# Side-chain edits in an antibody Fv designed against ribosomal protein uL13

## The starting interface

The starting design was an antibody Fv modelled against large ribosomal subunit protein uL13, where it lay across the N-terminal strand and a long neighbouring loop. Every structure and binding outcome described here came from prediction, with no experimental measurement.

Target sequence: MIVIDGEGQILGRLASYVAKELLKGNEVVVFNCDGIVVTGNPKNIKERFKEKRDRGDPHHGPYYPRRSDGIFRRSVRGMLPRKKARGREAFKRLKVYKGNPLGLEGIKVSKTKDEITCKSLTLAEITKVLGD

Starting design: VH: DVQLQESGPSLVKPSQTLSLTCSVTGDSISKKAWSWIRKFPGNRLEYMGYVGRLDYSDYNPSLKSRISITRDTSKNQYYLDLNSVTTEDTATYYCANGGFEYWGQGTLVTVSA VL: DIVLTQSPATLSVTPGNSVSLSCRASQSILYNLHWYQQKSHESPRLLIKYADELMSGIPSRFSGSGSGTDFTLSINSVETEDFGMYFCQQSLFILPTFGGGTKLEIK

Predicted structure:
Amino acid sequence: MIVIDGEGQILGRLASYVAKELLKGNEVVVFNCDGIVVTGNPKNIKERFKEKRDRGDPHHGPYYPRRSDGIFRRSVRGMLPRKKARGREAFKRLKVYKGNPLGLEGIKVSKTKDEITCKSLTLAEITKVLGD
Amino acid sequence: DVQLQESGPSLVKPSQTLSLTCSVTGDSISKKAWSWIRKFPGNRLEYMGYVGRLDYSDYNPSLKSRISITRDTSKNQYYLDLNSVTTEDTATYYCANGGFEYWGQGTLVTVSA
Amino acid sequence: DIVLTQSPATLSVTPGNSVSLSCRASQSILYNLHWYQQKSHESPRLLIKYADELMSGIPSRFSGSGSGTDFTLSINSVETEDFGMYFCQQSLFILPTFGGGTKLEIK
Repeated sequence: MIVIDGEGQILGRLASYVAKELLKGNEVVVFNCDGIVVTGNPKNIKERFKEKRDRGDPHHGPYYPRRSDGIFRRSVRGMLPRKKARGREAFKRLKVYKGNPLGLEGIKVSKTKDEITCKSLTLAEITKVLGD
Repeated sequence: DVQLQESGPSLVKPSQTLSLTCSVTGDSISKKAWSWIRKFPGNRLEYMGYVGRLDYSDYNPSLKSRISITRDTSKNQYYLDLNSVTTEDTATYYCANGGFEYWGQGTLVTVSA
Repeated sequence: DIVLTQSPATLSVTPGNSVSLSCRASQSILYNLHWYQQKSHESPRLLIKYADELMSGIPSRFSGSGSGTDFTLSINSVETEDFGMYFCQQSLFILPTFGGGTKLEIK
């Protein structure tokens, strides 16, 4: 079981690593999803996530997740081969949390200090835009 | 400051259960994970396992059939029980927090007939 | 299991000289490698987290480097207080493992 602290981790890179580990057969826990970041211009990030929220209509659910743990889980789901049993079973091995309910230390997937020097938003900040 | 203190017997007979207590001060044990580690003669360290929130625990596979790590949040203590000990379980036993920033002083436990 | 191999097993050094201690992982652990010092009759002391992050209160003569499978602890100008055991530890999996240690002793 691999336990990852999401604080300061870049969404796409973290999700890609998690998907790879899940496909190897490892159980993966990601916590502090509020602290996961999306790099780039804050205005463009907000617009992109609002577009994802607005893409569905009331009669064709499900809607885009409005919580940090749900957003992260959806990103990992999009990176798995869900048409195959292997991808579906891999996804079942993923647990995600907004906070740290198990009180555990997490691993470092990438050195966030080098990658946080550019503009970014946390998932917590993005969820506020989505009406969390 | 967080402080950890091991307590328990220094001598245990083979086939008996080794039972140790870790007393924690300066932090509550209720929301975090807390570990047991042992050091054998010859300086080899072995991670034994942890107990955490909601009494969730996990153990080194080599010990899983005979180890139990539990806690009592009202006393701010957590415990190690190691069943069916042999002389190969002679070691210095440490308690430590989840990040291994704080360690107890260690207690030498000798398993001898 | 992730096996951590530390080398050399014993390193003899004259105070004032610099040394490097090696830790090799059996598979990639990214940056999830931590270094500890343990002196006689003391508990382990965390020196470096995440390969190169020096803990508060640890002298700047200590440094760490590496990623993936190969990691190094460096001590610039060893002092007499630095003699003892040095361990590496991986945290990629929730159940960590330790290296076999390097004994740093006076030449």

Residues are numbered sequentially along each chain, without an antibody numbering scheme. Heavy-chain A33 shared a backbone hydrogen bond with target G103, heavy-chain Y50 rested on target L104, and heavy-chain R53 lay against target P101 and L102, bonding to the P101 backbone.

Light-chain L30, Y31, N32 and Y50 covered the target loop from G106 to K111, while light-chain D52 and E53 formed salt bridges with target K111 and K108, respectively. Light-chain F93 and I94 met the target's N-terminal strand. Each variant was built on, and compared with, the best design up to that point, called the template.

## The light-chain loops and the heavy-chain rim

Light-chain L92V and F93G together had a strongly negative predicted effect. F93 had rested against target I2 and N26, and L92 had grazed target I2, Y17 and I107. The variant could not be placed reliably on the target. Shrinking two adjacent side chains probably removed useful nonpolar surface, and glycine may also have loosened the loop.

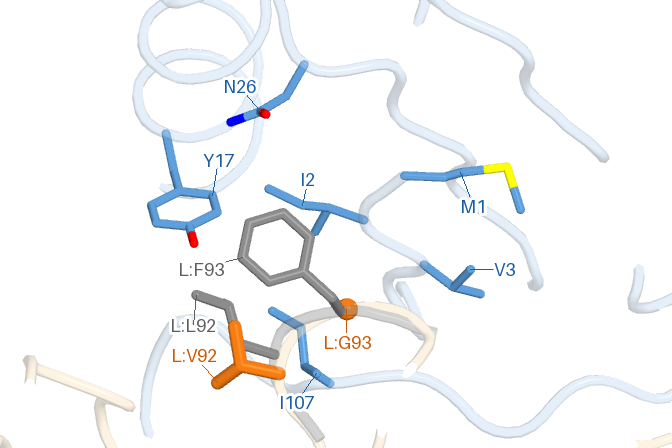
Light-chain L92V and F93G are shown with target I2, Y17, N26 and I107, with old side chains in gray, new ones in orange and target residues in blue. These views use one predicted model apiece and draw its polar contacts as dashes; the text goes by what most predictions agree on, which may be fewer bonds.

For heavy-chain K31H with light-chain F93I, the predicted effect was strongly negative. K31 had only brushed target G103, whereas F93 had made fuller contact with target I2 and N26. No dependable binding arrangement emerged. Branched isoleucine may be a poor substitute for a flat ring despite being hydrophobic, although the histidine could also have contributed.

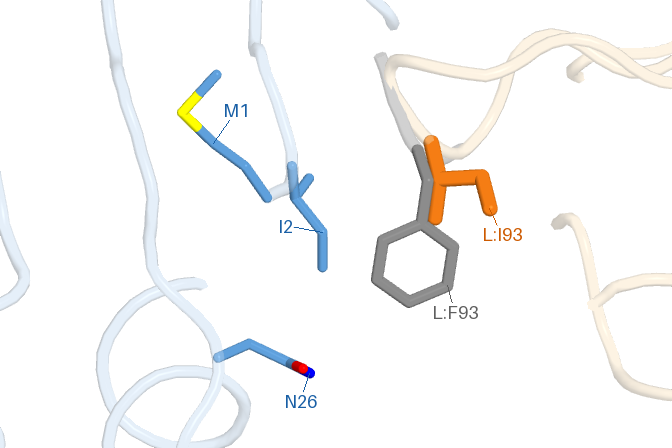
Light-chain F93I is shown beside target M1, I2 and N26.

The single edit light-chain L30N was about neutral in its predicted effect, and the template was kept. Leucine had lain against target Y17 and V109, while asparagine only skimmed Y17. Light-chain Y31 and Y50 gained hydrogen bonds to target V109 and K111, respectively, and heavy-chain R53 exchanged its bond to target P101 for one to L102. These adjustments may have offset the lost packing.

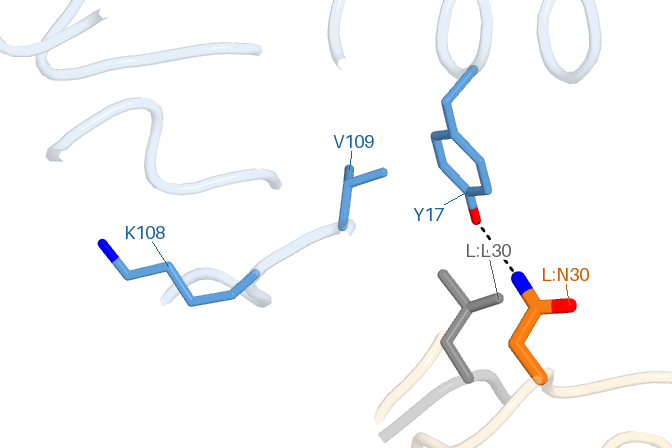
Light-chain L30N appears with target Y17, K108 and V109.

Pairing heavy-chain K32H with light-chain Y31E gave a large negative predicted effect. K32 had made marginal contact with target G103, and the Y31 ring had lain against target K111. The variant had no reliable placement. Glutamate can pair with lysine, but it lacks a broad face to cover the lysine's hydrocarbon stem, which may have mattered here.

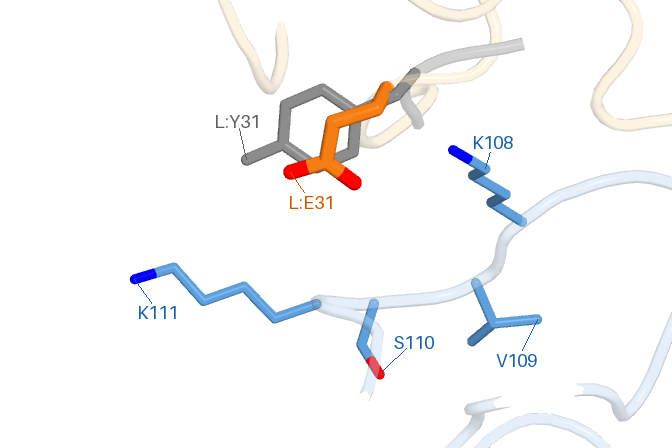
Light-chain Y31E is drawn alongside target K108, V109, S110 and K111.

The predicted effect of heavy-chain K31D with light-chain F93Q was negative. These edits replaced a lysine at the fringe of target G103 and the ring covering target I2 and N26, and the resulting complex was too uncertain to interpret. Polar glutamine fared less badly than isoleucine had, but the accompanying edits differed, so the two could not be compared directly.

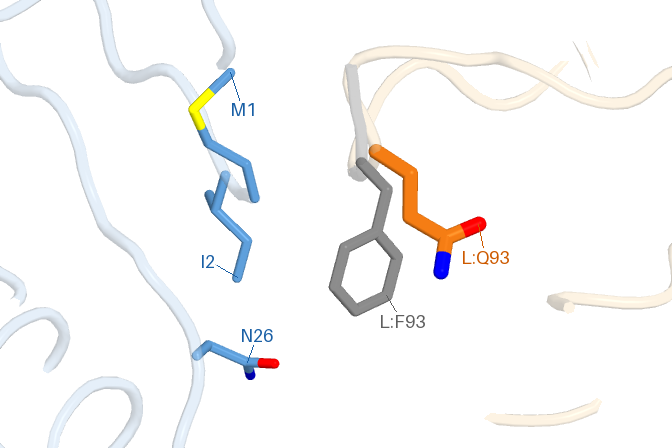
Target M1, I2 and N26 are shown with light-chain F93Q.

A variant carrying heavy-chain G99E and light-chain Y31F showed a strongly negative predicted effect. G99 had just reached target E105, and Y31 had rested on target K111, but the new contacts could not be assigned with confidence. Phenylalanine preserved the ring, so repulsion between the new glutamate and target E105 was a plausible cause. Loss of the tyrosine hydroxyl remained another.

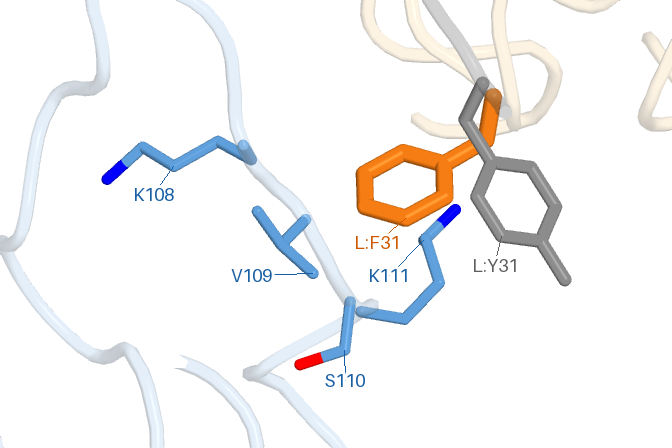
Light-chain Y31F is shown with the target segment from K108 to K111.

With heavy-chain G98E and light-chain I94A, the predicted effect was negative by a wide margin. I94 had nestled against target M1, V3 and L104 and shared a backbone hydrogen bond with M1, while G98 had grazed target E105. No convincing placement was found. Alanine could in principle keep the backbone bond but would fill little of that hydrophobic patch, and the glutamate may have brought like charges together.

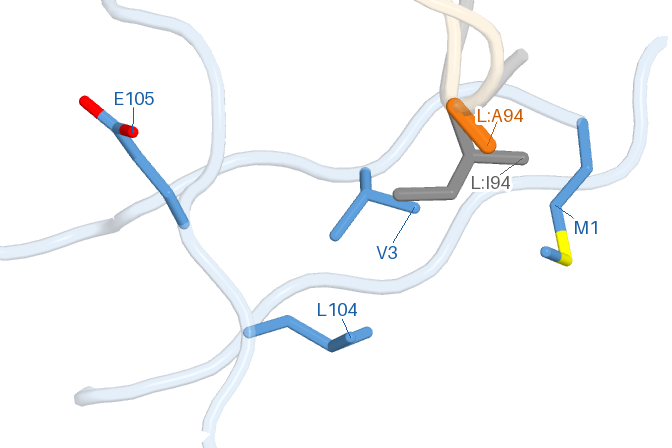
Light-chain I94A appears with target M1, V3, L104 and E105.

## Along the target's long loop

Heavy-chain A33Q with light-chain S91R had a positive predicted effect, and both edits entered the template. Q33 kept alanine's backbone bond to target G103, and it also lay against target E105 and hydrogen-bonded to that residue's backbone. R91, like serine, only brushed target I107. Elsewhere, heavy-chain Y56 gained contact with target L104, heavy-chain R53 traded its bond to target P101 for one to L102, and light-chain L30 left target V109. Glutamine's reach and neutral amide offered a likely explanation, but neither edit was tested alone.

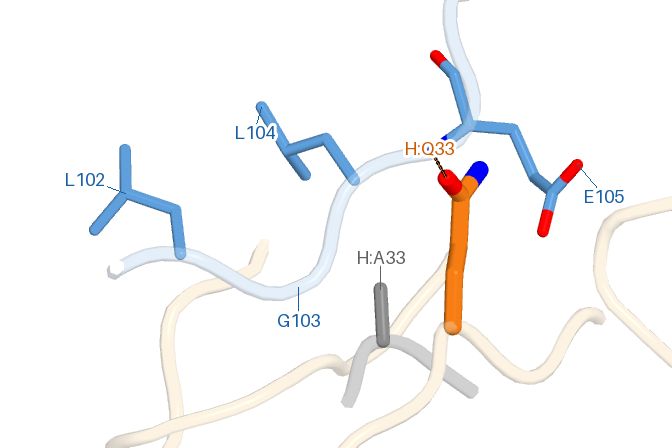
Heavy-chain A33Q is shown with target L102, G103, L104 and E105.

Heavy-chain Y50W with light-chain Y31Q produced a negative predicted effect. In the updated template, Y31 had spanned target V109, S110 and K111, bonding to the backbones of the latter two, whereas Q31 held no consistent contact. W50 rested on target L104 as tyrosine had. Other contacts rearranged: among them, heavy-chain Q33 lost its bond to target G103, and light-chain L30 regained target V109. The vacated light-chain site seemed the likelier cost, although the bulkier tryptophan may have disturbed its neighbours.

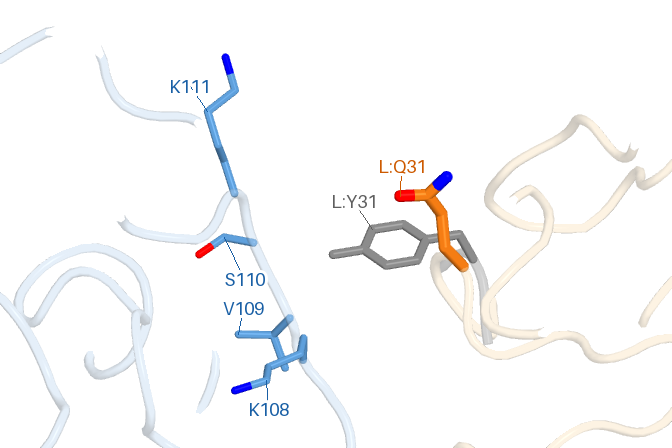
Light-chain Y31Q is drawn with target K108, V109, S110 and K111.

On its own, light-chain N32L gave a positive predicted effect and was carried forward. Both asparagine and leucine sat against target I107, so the benefit probably came from matching a nonpolar side chain to a nonpolar partner. The gain came despite the loss of hydrogen bonds from heavy-chain Q33 to target G103 and from light-chain Y31 to target S110 and K111.

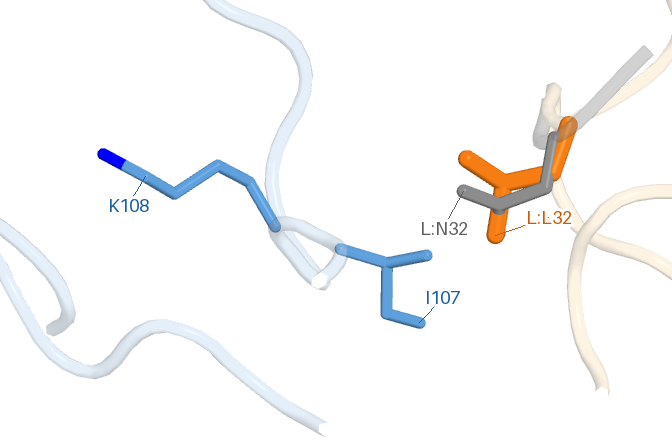
Light-chain N32L is shown beside target I107 and K108.

At the same position, light-chain L32D had a strongly negative predicted effect. Leucine had covered target I107, but with aspartate the Fv could not be positioned reliably. Burying a carboxylate against hydrocarbon strips away its water without supplying a partner. That cost would fit the predicted order at this site: leucine, then asparagine, then aspartate.

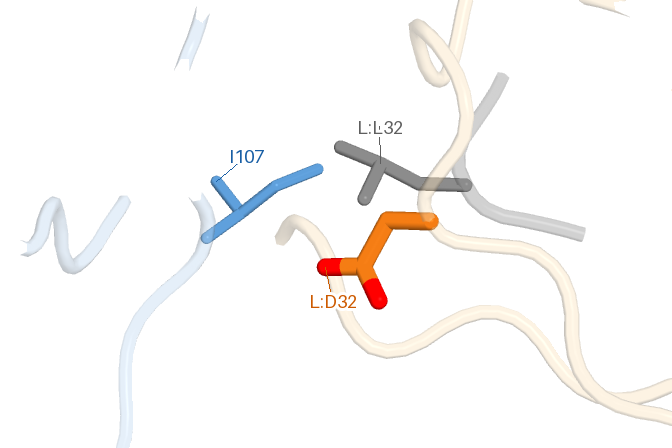
Light-chain L32D is shown with target I107.

When heavy-chain Y56M was combined with light-chain Y31V, the predicted effect was negative. M56 preserved tyrosine's contact with target L102. In this template, Y31 had bonded to the backbone of target K108 and lain across S110 and K111, of which valine retained only the K111 contact. Its short, nonpolar side chain probably covered too little of the loop, though a cost from methionine could not be excluded.

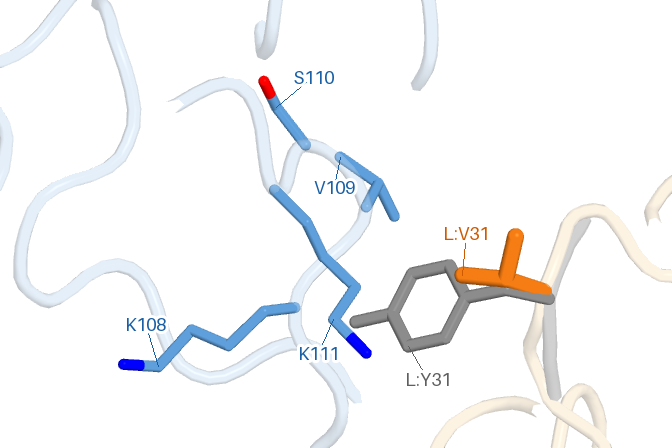
Light-chain Y31V appears alongside target K108, V109, S110 and K111.

## The second and third heavy-chain loops and their surroundings

Heavy-chain G99D and light-chain Y31A together had a large negative predicted effect. G99 had skimmed target E105, and Y31 had engaged target K108, S110 and K111, but neither replacement kept a stable contact. The Fv shifted, losing the salt bridge from light-chain D52 to target K111 and the contact between light-chain F93 and target M1. Removal of the ring, repulsion from target E105, or both could have driven the movement.

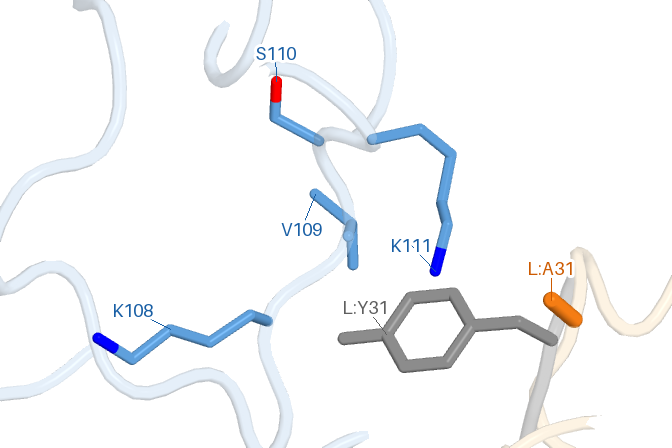
Light-chain Y31A is drawn with the target loop from K108 to K111.

The predicted effect of heavy-chain G98V was essentially neutral, so the edit was not retained. Valine settled against target E105, which glycine had scarcely reached. The position apparently had room for a small side chain, but nonpolar contact with a charged residue may have offered little.

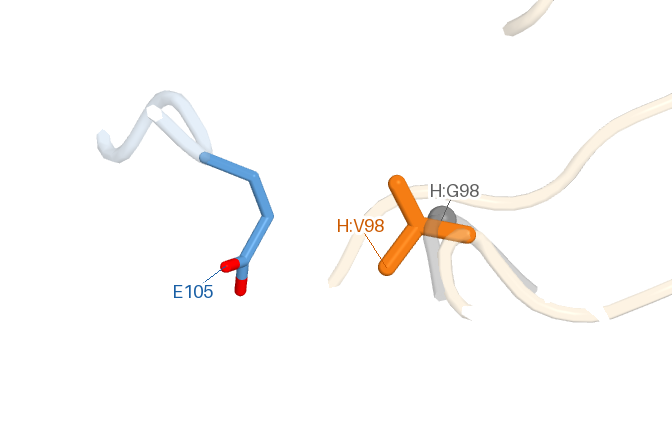
Heavy-chain G98V is shown next to target E105.

For heavy-chain R53E with light-chain L30F, the predicted effect was sharply negative. R53 had rested on target L102 and G103, and L30 on target Y17 and V109. The variant yielded no trustworthy arrangement. Arginine had formed no salt bridge with the target, so the contacts did not reveal whether charge reversal, shorter reach or crowding by phenylalanine was responsible.

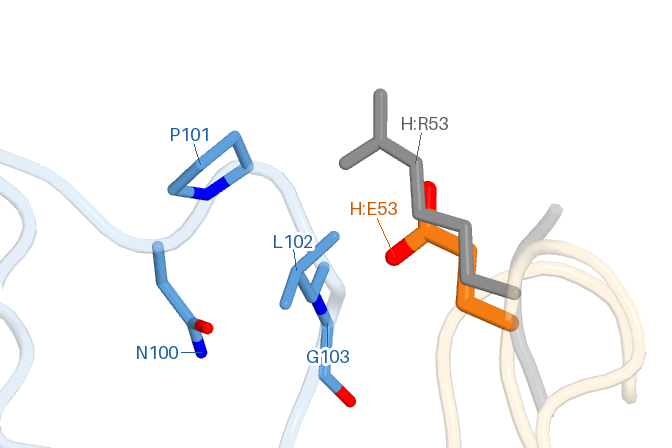
Heavy-chain R53E appears with target N100, P101, L102 and G103.

Heavy-chain G52A and G99S jointly had a positive predicted effect, and both were kept. G52 had made no consistent contact, whereas A52 lightly touched target L102, G103 and L104. S99 grazed target E105 as glycine had. Heavy-chain Q33 recovered its backbone bond to target G103, while heavy-chain R53 lost its packing against that residue. Replacing flexible glycines may have steadied the loops, but such faint contacts did not establish a cause or separate the two edits.

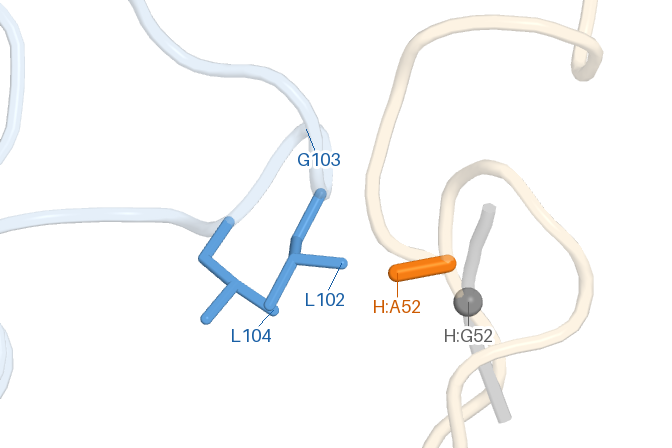
Heavy-chain A52, introduced by G52A, is shown with target L102, G103 and L104.

## The complete interface

The best design carried heavy-chain A33Q, G52A and G99S with light-chain N32L and S91R. Relative to the start, their combined predicted effect was strongly positive, and the interface was modelled with confidence.

Final design: VH: DVQLQESGPSLVKPSQTLSLTCSVTGDSISKKQWSWIRKFPGNRLEYMGYVARLDYSDYNPSLKSRISITRDTSKNQYYLDLNSVTTEDTATYYCANGSFEYWGQGTLVTVSA VL: DIVLTQSPATLSVTPGNSVSLSCRASQSILYLLHWYQQKSHESPRLLIKYADELMSGIPSRFSGSGSGTDFTLSINSVETEDFGMYFCQQRLFILPTFGGGTKLEIK

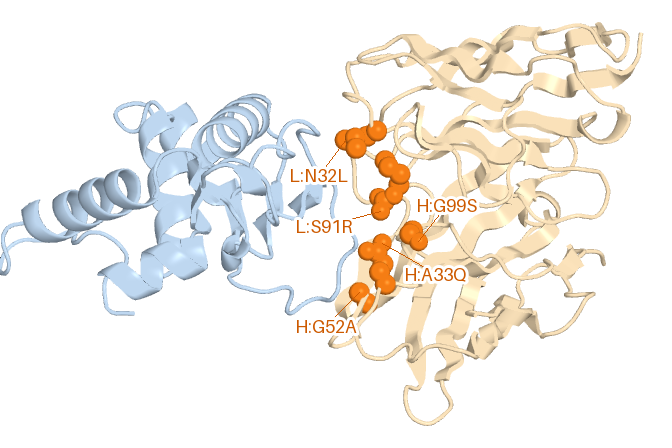
The whole final complex is shown with the target in pale blue, the binder in pale orange and the side chains that differ from the start as orange spheres.

The predictions favored hydrophobic cover for the target's nonpolar residues: leucine at light-chain 32 against target I107, and light-chain L92, F93 and I94 along target M1 to V3. They also favored keeping light-chain Y31, which bonded to the target K108 backbone and lay against K111, the salt-bridge partner of light-chain D52. Of these preferences, only the leucine at light-chain 32 was isolated by single edits.

On the heavy chain, the favored arrangement had a neutral amide at position 33 reaching the target E105 backbone, with Y50, R53 and Y56 around target L102 and L104 and small residues at heavy-chain 52 and 99. Asparagine at light-chain 30 and valine at heavy-chain 98 were tolerated without clear benefit.

The predictions argued against replacing light-chain Y31 or F93 and against trimming light-chain I94, although each was changed only alongside another edit. They also disfavored every variant that introduced an acidic side chain, including those near target E105 and, most clearly, the aspartate substituted opposite target I107.